The target was a cupin type-2 domain-containing protein from Pseudomonadota.

Target sequence: MAGLNEHGHGTWDGIEREVLTPRIERQVVNGDALMMAKLFMKKGAFVATHSHPNEQFTVILSGRLLFRYGERLEHEAEVGPGGILHLPANLPHNALCLEDAVDLDIFTPPRSDWLEPGGNRYFEREPAEPARG

Starting binder sequence: GLEEALARLPEEDRDQALNLIDQYEVVLAEAPRSDPNVLSENQRNLIADIRFFAEVARGDEDFAAALREVIRSMIPTAQPALRRALEEILAAM

Predicted structure:
Amino acid sequence: MAGLNEHGHGTWDGIEREVLTPRIERQVVNGDALMMAKLFMKKGAFVATHSHPNEQFTVILSGRLLFRYGERLEHEAEVGPGGILHLPANLPHNALCLEDAVDLDIFTPPRSDWLEPGGNRYFEREPAEPARG
Amino acid sequence: GLEEALARLPEEDRDQALNLIDQYEVVLAEAPRSDPNVLSENQRNLIADIRFFAEVARGDEDFAAALREVIRSMIPTAQPALRRALEEILAAM
């Protein structure tokens, strides 16, 4: 797993950039209790409504995302660079990328579901995969 | 039909519509359990996303048309509670 040493320092350039869909790429750094992830999203990328037991902070580094969140998705926030979103554990949320964006997500505990089959299903997918068809 | 409506969309909008279809595939793969009048978490999330995109579709006739076709494609196989929600959304569009 790419990431920082057991302790010490590094740069994001040293972290593997995983392509999830044509519109979304991700870098992940895991500690024991925390995960940081940088997501690189193209305009139109959509992260489907979901919840997870991980508490989350999101910082927008560039671009602009539209978040809906809350038990009934009753809150809405358009968040640009420097903006911060806090999502308590188990709070439903989604995201729509309004302008090509990079965000930094911080989770506790680490998102173990991202390591399971189907764990990336919330992200946008290419229509007809060549291998499928 | 659905294929034609999707083909009229810019790629980003088409990918959003296809995301909903992918979410429905997850719903179809769920084991049929308990009361079909109670929505599963995946069904609730799908309905919420469809409602969200119905709002996004206001003022965008091509996207609205594609979203209607997406919803119509789900209705024949949807279990009762989900079908009712989909029909309500379609009627309001």

All structures and binding changes described here were computational predictions, and none was confirmed by measurement.

The first candidate, carrying E11R, F52Y and F53Y, was predicted to be a much weaker binder than the template, meaning the best design so far, here the starting one. On the binder's third helix, F52 had packed against target F46, L66, R68 and L96, and F53 against F46. On its second helix, E11 had only grazed target R23. The variant could not be placed reliably on the target. Hydroxyls may have been costly on a largely nonpolar patch, and arginine may have repelled R23, but these effects could not be separated.

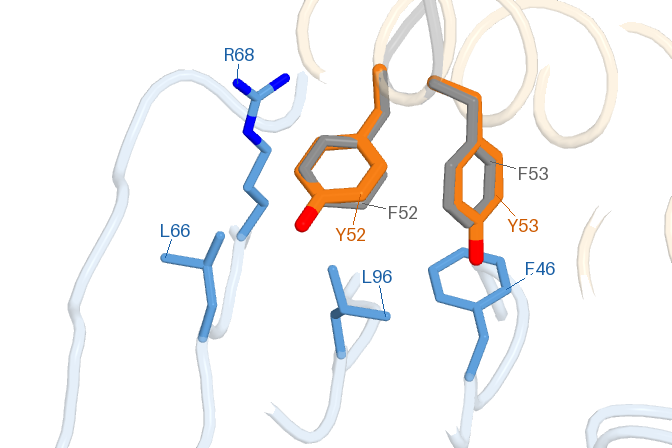
F52Y and F53Y laid onto the template's pose near target F46, L66, R68 and L96, with old side chains gray, new ones orange and target residues blue. Only one of the repeated predictions is pictured each time, with dashes for its possible hydrogen bonds; a bond that most other predictions lack is treated as absent in the text.

The combination of L18A, F52M and F53M seemed, in the prediction, to hurt binding badly. Binder L18, on the second helix, had made no lasting target contact, whereas both phenylalanines had rested on target F46. No dependable pose emerged. Methionine is hydrophobic but flexible and lacks a flat ring, so greasiness alone may not have been enough here, although L18A could also have contributed.

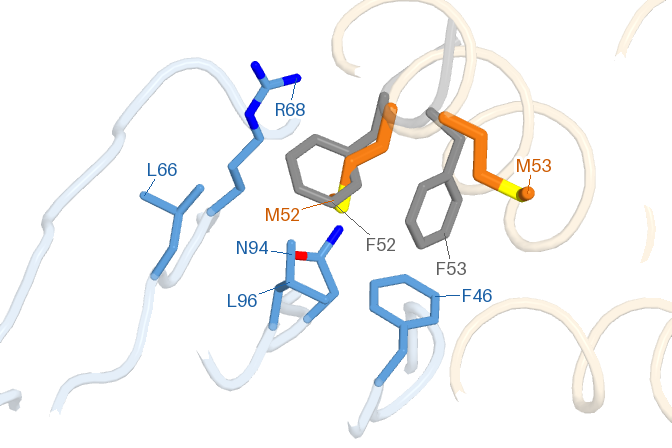
F52M and F53M laid onto the template's pose near target F46, L66, R68, N94 and L96.

With Q23L and D49N, the binder was expected to grip the target far worse. Binder Q23, on the second helix, had lain against target A48. Binder D49, on the third, had packed on target F46 and T49 and hydrogen-bonded to both the backbone and side chain of T49. The new binding arrangement was uncertain. Asparagine removes the charge and replaces an acceptor oxygen with a donor group, which could have upset those bonds, but its effect was not isolated from the leucine's.

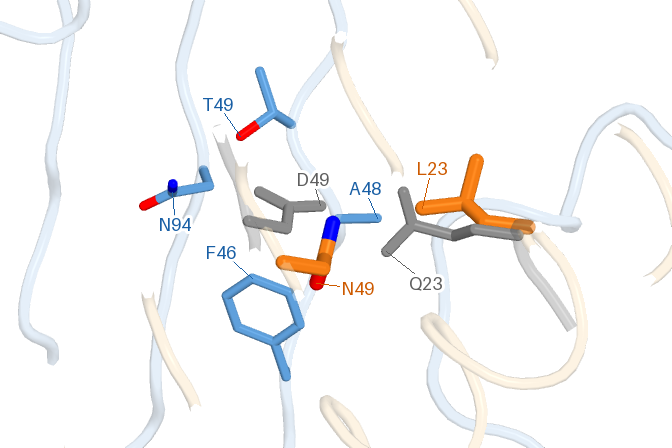
D49N and Q23L laid onto the template's pose near target F46, A48, T49 and N94.

For E11Y with D15W, binding was predicted to fall sharply. Both second-helix acids had faced target R23, with E11 brushing it and D15 forming a salt bridge. The aromatic variant had no trustworthy placement. Two bulky neutral rings could not supply that charge pairing, a plausible reason for the loss.

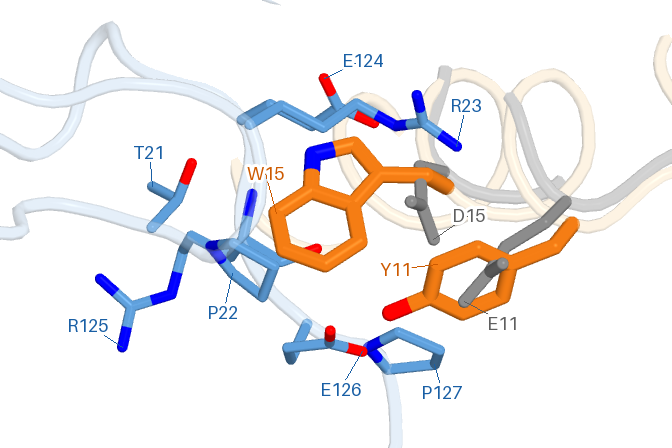
D15W and E11Y laid onto the template's pose near target P22, R23, E124 and R125.

The next candidate combined E11D, N19Q and V38T, and in the model it appeared to enhance binding. Binder D11 kept both the negative charge and the faint contact with target R23. On the second helix, N19 had packed against target F46, and the longer Q19 hydrogen-bonded to that residue's backbone. Binder position 38, in a loop, had no persistent target contact before or after. The hydrogen bond was the visible difference, but no single mutation could be credited. All three were carried into the new template.

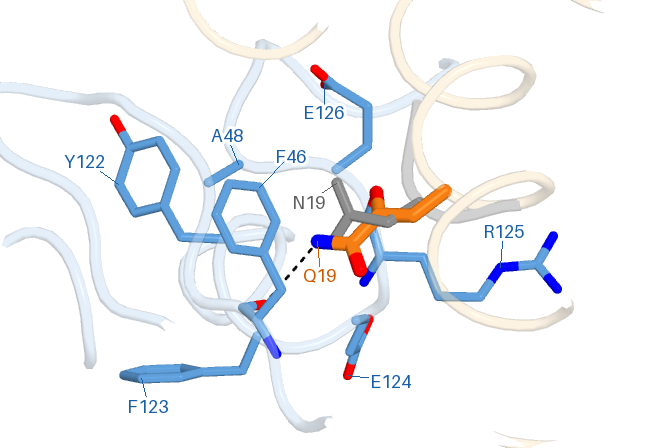
N19Q near target F46, A48, Y122 and E124.

The mutation V56R tightened the binder's predicted hold on the target. Valine at this third-helix position had made no regular contact, while arginine reached target L96, a strand residue also touched by binder F52. Arginine's long aliphatic stem can lie against a leucine while its charged tip stays in water, so it probably extended the packed patch. R56 joined the template.

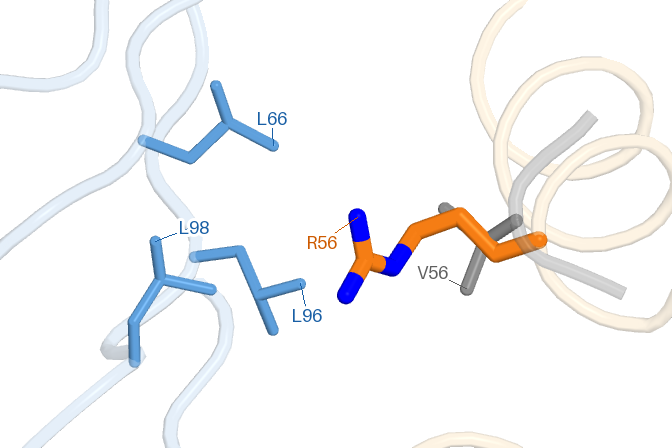
V56R near target L66, L96 and L98.

The variant with Q19N, Q23R and Q43S was computed to be a much weaker binder than the template. In the template's model, binder Q19 packed on target F46 and hydrogen-bonded to the backbone at F46 and Y122, whereas N19 only packed against target E124. The binder's new R23 still touched target A48, and binder position 43, on the third helix, stayed out of contact. Binder E12 also lost its packing on target K43. The second helix may have shifted, though which mutation was responsible was unclear.

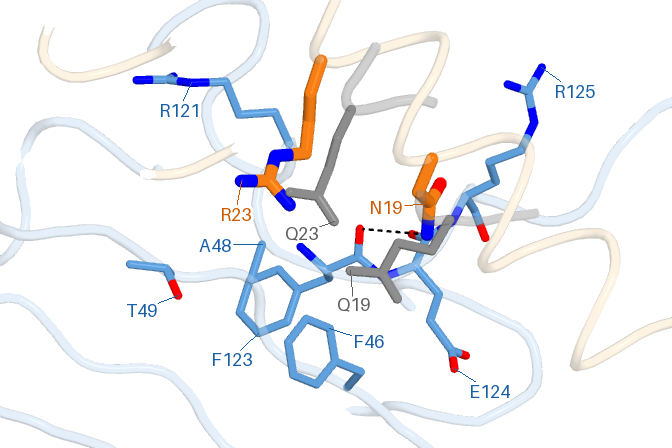
Q19N and Q23R near target F46, A48, T49, R121 and E124.

On its own, D11W seemed to hurt predicted binding severely. Tryptophan packed against target R23, which the binder's aspartate had scarcely reached, but the neighboring binder E12 lost its contact with target K43. The ring may have displaced this end of the helix, and it also removed a negative charge near an arginine. More contact at one position did not make a better interface.

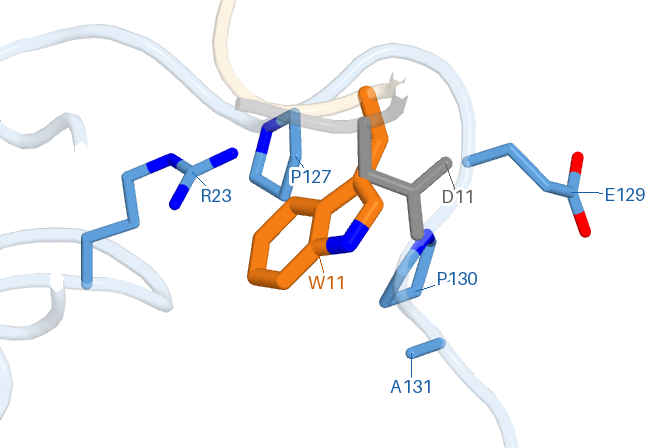
D11W near target R23, P127, E129 and P130.

With Q19R and R56K, the modeled binder gripped the target far worse. Binder Q19 had supplied backbone hydrogen bonds and packing at target F46, and binder R56 had rested on target L96. No pose was convincing enough to show what replaced these contacts. A long cation may have fit poorly where a neutral amide had served, or lysine may have covered L96 less well.

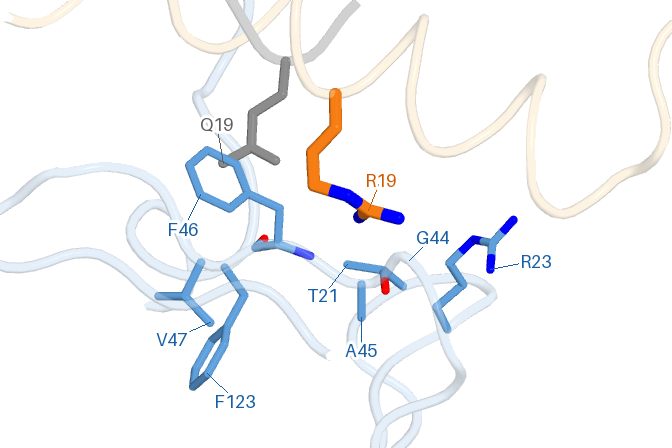
Q19R near target R23, G44, F46 and F123.

For D15Y, the model expected binding to fall. Binder D15 had both packed against target R23 and formed a salt bridge with it, and tyrosine kept only the packing. Because this mutation came alone, it gave good grounds to infer that the charge pairing mattered, consistent with the earlier loss when D15W accompanied E11Y.

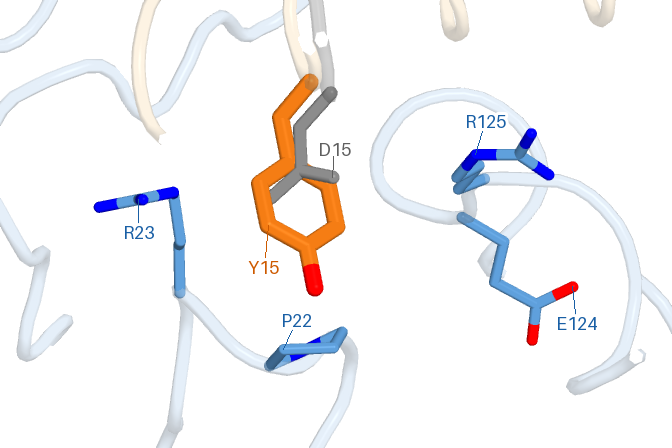
D15Y near target P22, R23, E124 and R125.

Modeled together, Q23M, A48I and F52Y appeared to impair binding greatly. Binder M23 packed on target A48 as glutamine had. The binder's own A48, on the third helix, had skimmed target R68 and L73, and isoleucine there packed against L73. Binder Y52, however, retained only target F46 and R68, losing L66 and L96. The hydroxyl or the nearby isoleucine may have moved the ring off those leucines, at a cost the new contact did not repay.

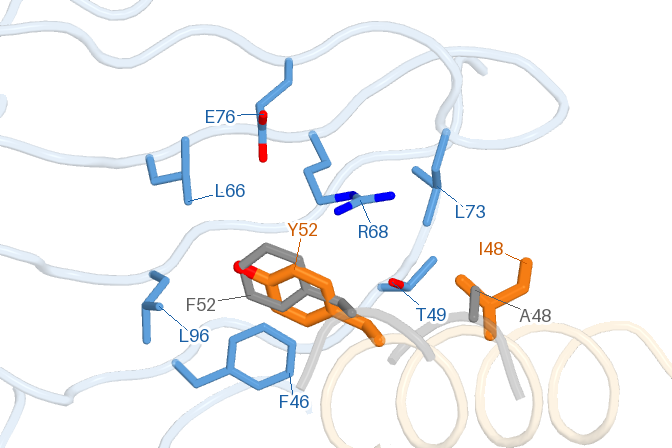
F52Y and A48I near target F46, L66, R68, L73 and L96.

The single mutation Q19N left the predicted hold neither appreciably tighter nor looser, and the template kept glutamine. Binder N19 still packed on target F46 and hydrogen-bonded to its backbone, giving up the bond to Y122 while touching E124. Either amide therefore seemed adequate. This suggested that the large loss with Q19N, Q23R and Q43S depended on the other mutations, and it cautioned against assigning the earlier gain to N19Q alone.

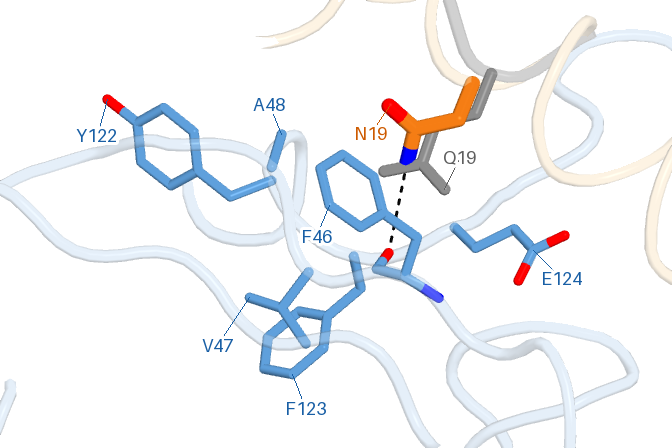
Q19N near target F46, V47, A48, Y122 and E124.

The D49W variant was predicted to be a far weaker binder than the template, and it had no well-defined position on the target. Binder D49 had fitted against target F46 and T49 while hydrogen-bonding to the threonine's backbone and hydroxyl. Tryptophan is much larger and cannot reproduce a carboxylate's acceptor pattern, so both crowding and lost hydrogen bonds were likely causes.

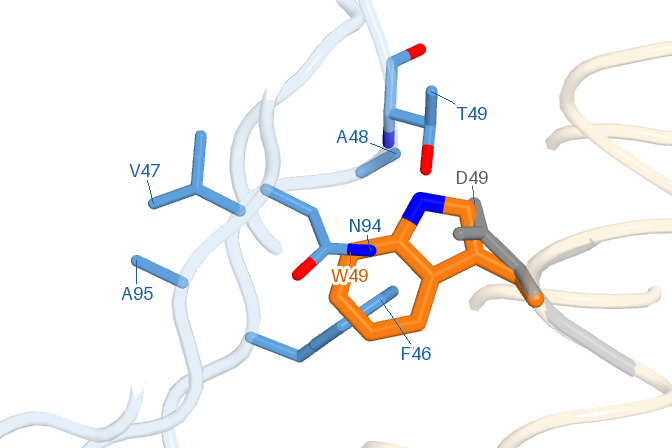
D49W laid onto the template's pose near target F46, T49, N94 and A95.

The pair D13R and V27I seemed to help binding in the prediction. Both positions lay on the binder's second helix, and neither touched the target consistently before or after, so the contacts did not explain the gain. An effect on helix stability or overall charge was possible but unproven. Both mutations were carried into the template.

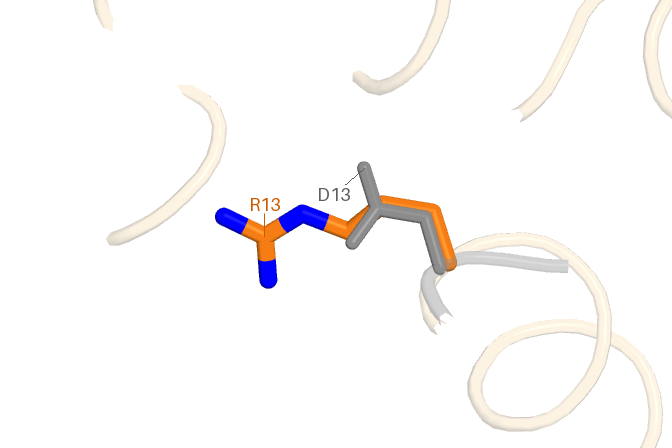
D13R, with no target residue close enough to be drawn.

With E41N and F53R, the binder was expected to grip the target much worse. On the third helix, binder E41 had hydrogen-bonded to target S51, and F53 had packed on target F46. The variant's placement was unreliable. The shorter asparagine may have fallen short of the serine, and arginine put a charge where two rings had met. Either could have caused the loss.

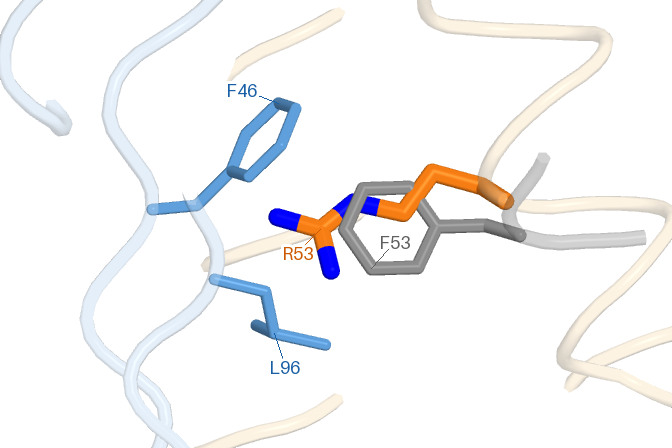
F53R near target F46 and L96.

For E12G, F52R and F53Y, the model expected binding to fall steeply. Binder E12 had packed against target K43 and G44, and the two phenylalanines had covered the patch around target F46. No credible complex resulted. Glycine removed a side chain and tends to destabilize helices, while arginine brought a positive charge toward the target's leucines and R68. These liabilities could not be disentangled from each other or from the tyrosine.

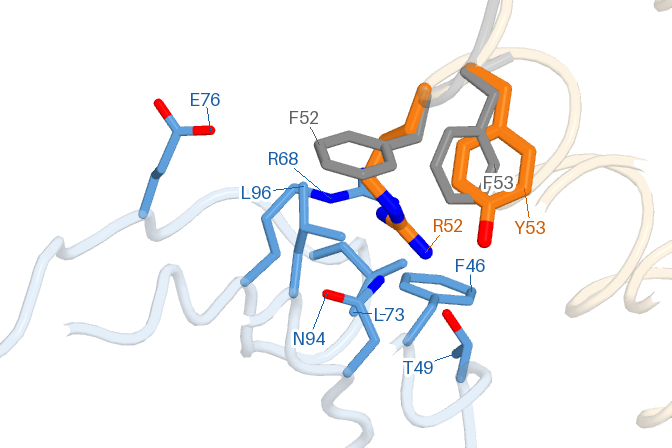
F52R and F53Y laid onto the template's pose near target F46, R68, L73 and L96.

The best design overall carried E11D, D13R, N19Q, V27I, V38T and V56R. It was predicted to bind far better than the starting design, with a confidently modeled interface.

Final binder sequence: GLEEALARLPDERRDQALQLIDQYEVILAEAPRSDPNTLSENQRNLIADIRFFAERARGDEDFAAALREVIRSMIPTAQPALRRALEEILAAM

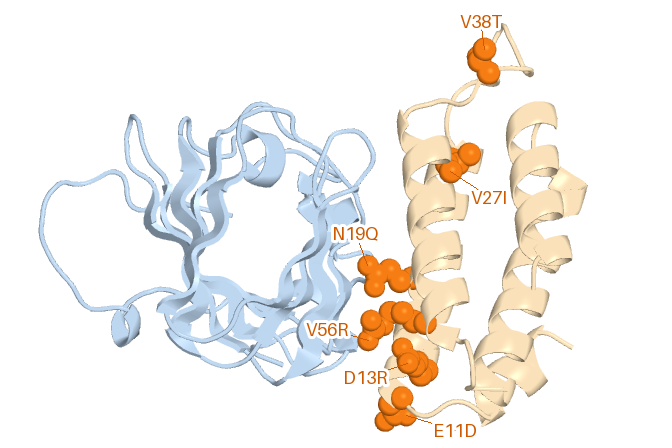
The whole final complex, with the target pale blue, the binder pale orange and side chains that differ from the start shown as orange spheres.

On the binder's third helix, the predictions favored phenylalanines at 52 and 53 over target F46, with F52 also covering L66, R68 and L96. Every candidate that replaced either ring fared much worse, although each carried other mutations too. Arginine at 56 extended the packing on target L96. Beside this patch, binder D49 and N45 hydrogen-bonded to target T49, and E41 to S51, which argued for retaining these polar side chains, especially the compact acid at 49.

On the second helix, the predictions favored acids at 11 and 15 facing target R23 and a neutral amide, glutamine or asparagine, at 19 beside target F46. Binder E12 and Q16 held the region around target K43 and G44, and Q23 rested on target A48. Binder L18 and D22 met target R125, the latter through a salt bridge, though neither was tested alone.

The clearest thing to avoid was an aromatic ring in place of the aspartate at binder position 11, 15 or 49, since each such mutation lowered predicted binding by itself. The modeled gains came from leaving the central rings and charge pairs intact while making conservative substitutions or changing residues at and beyond the interface's edge.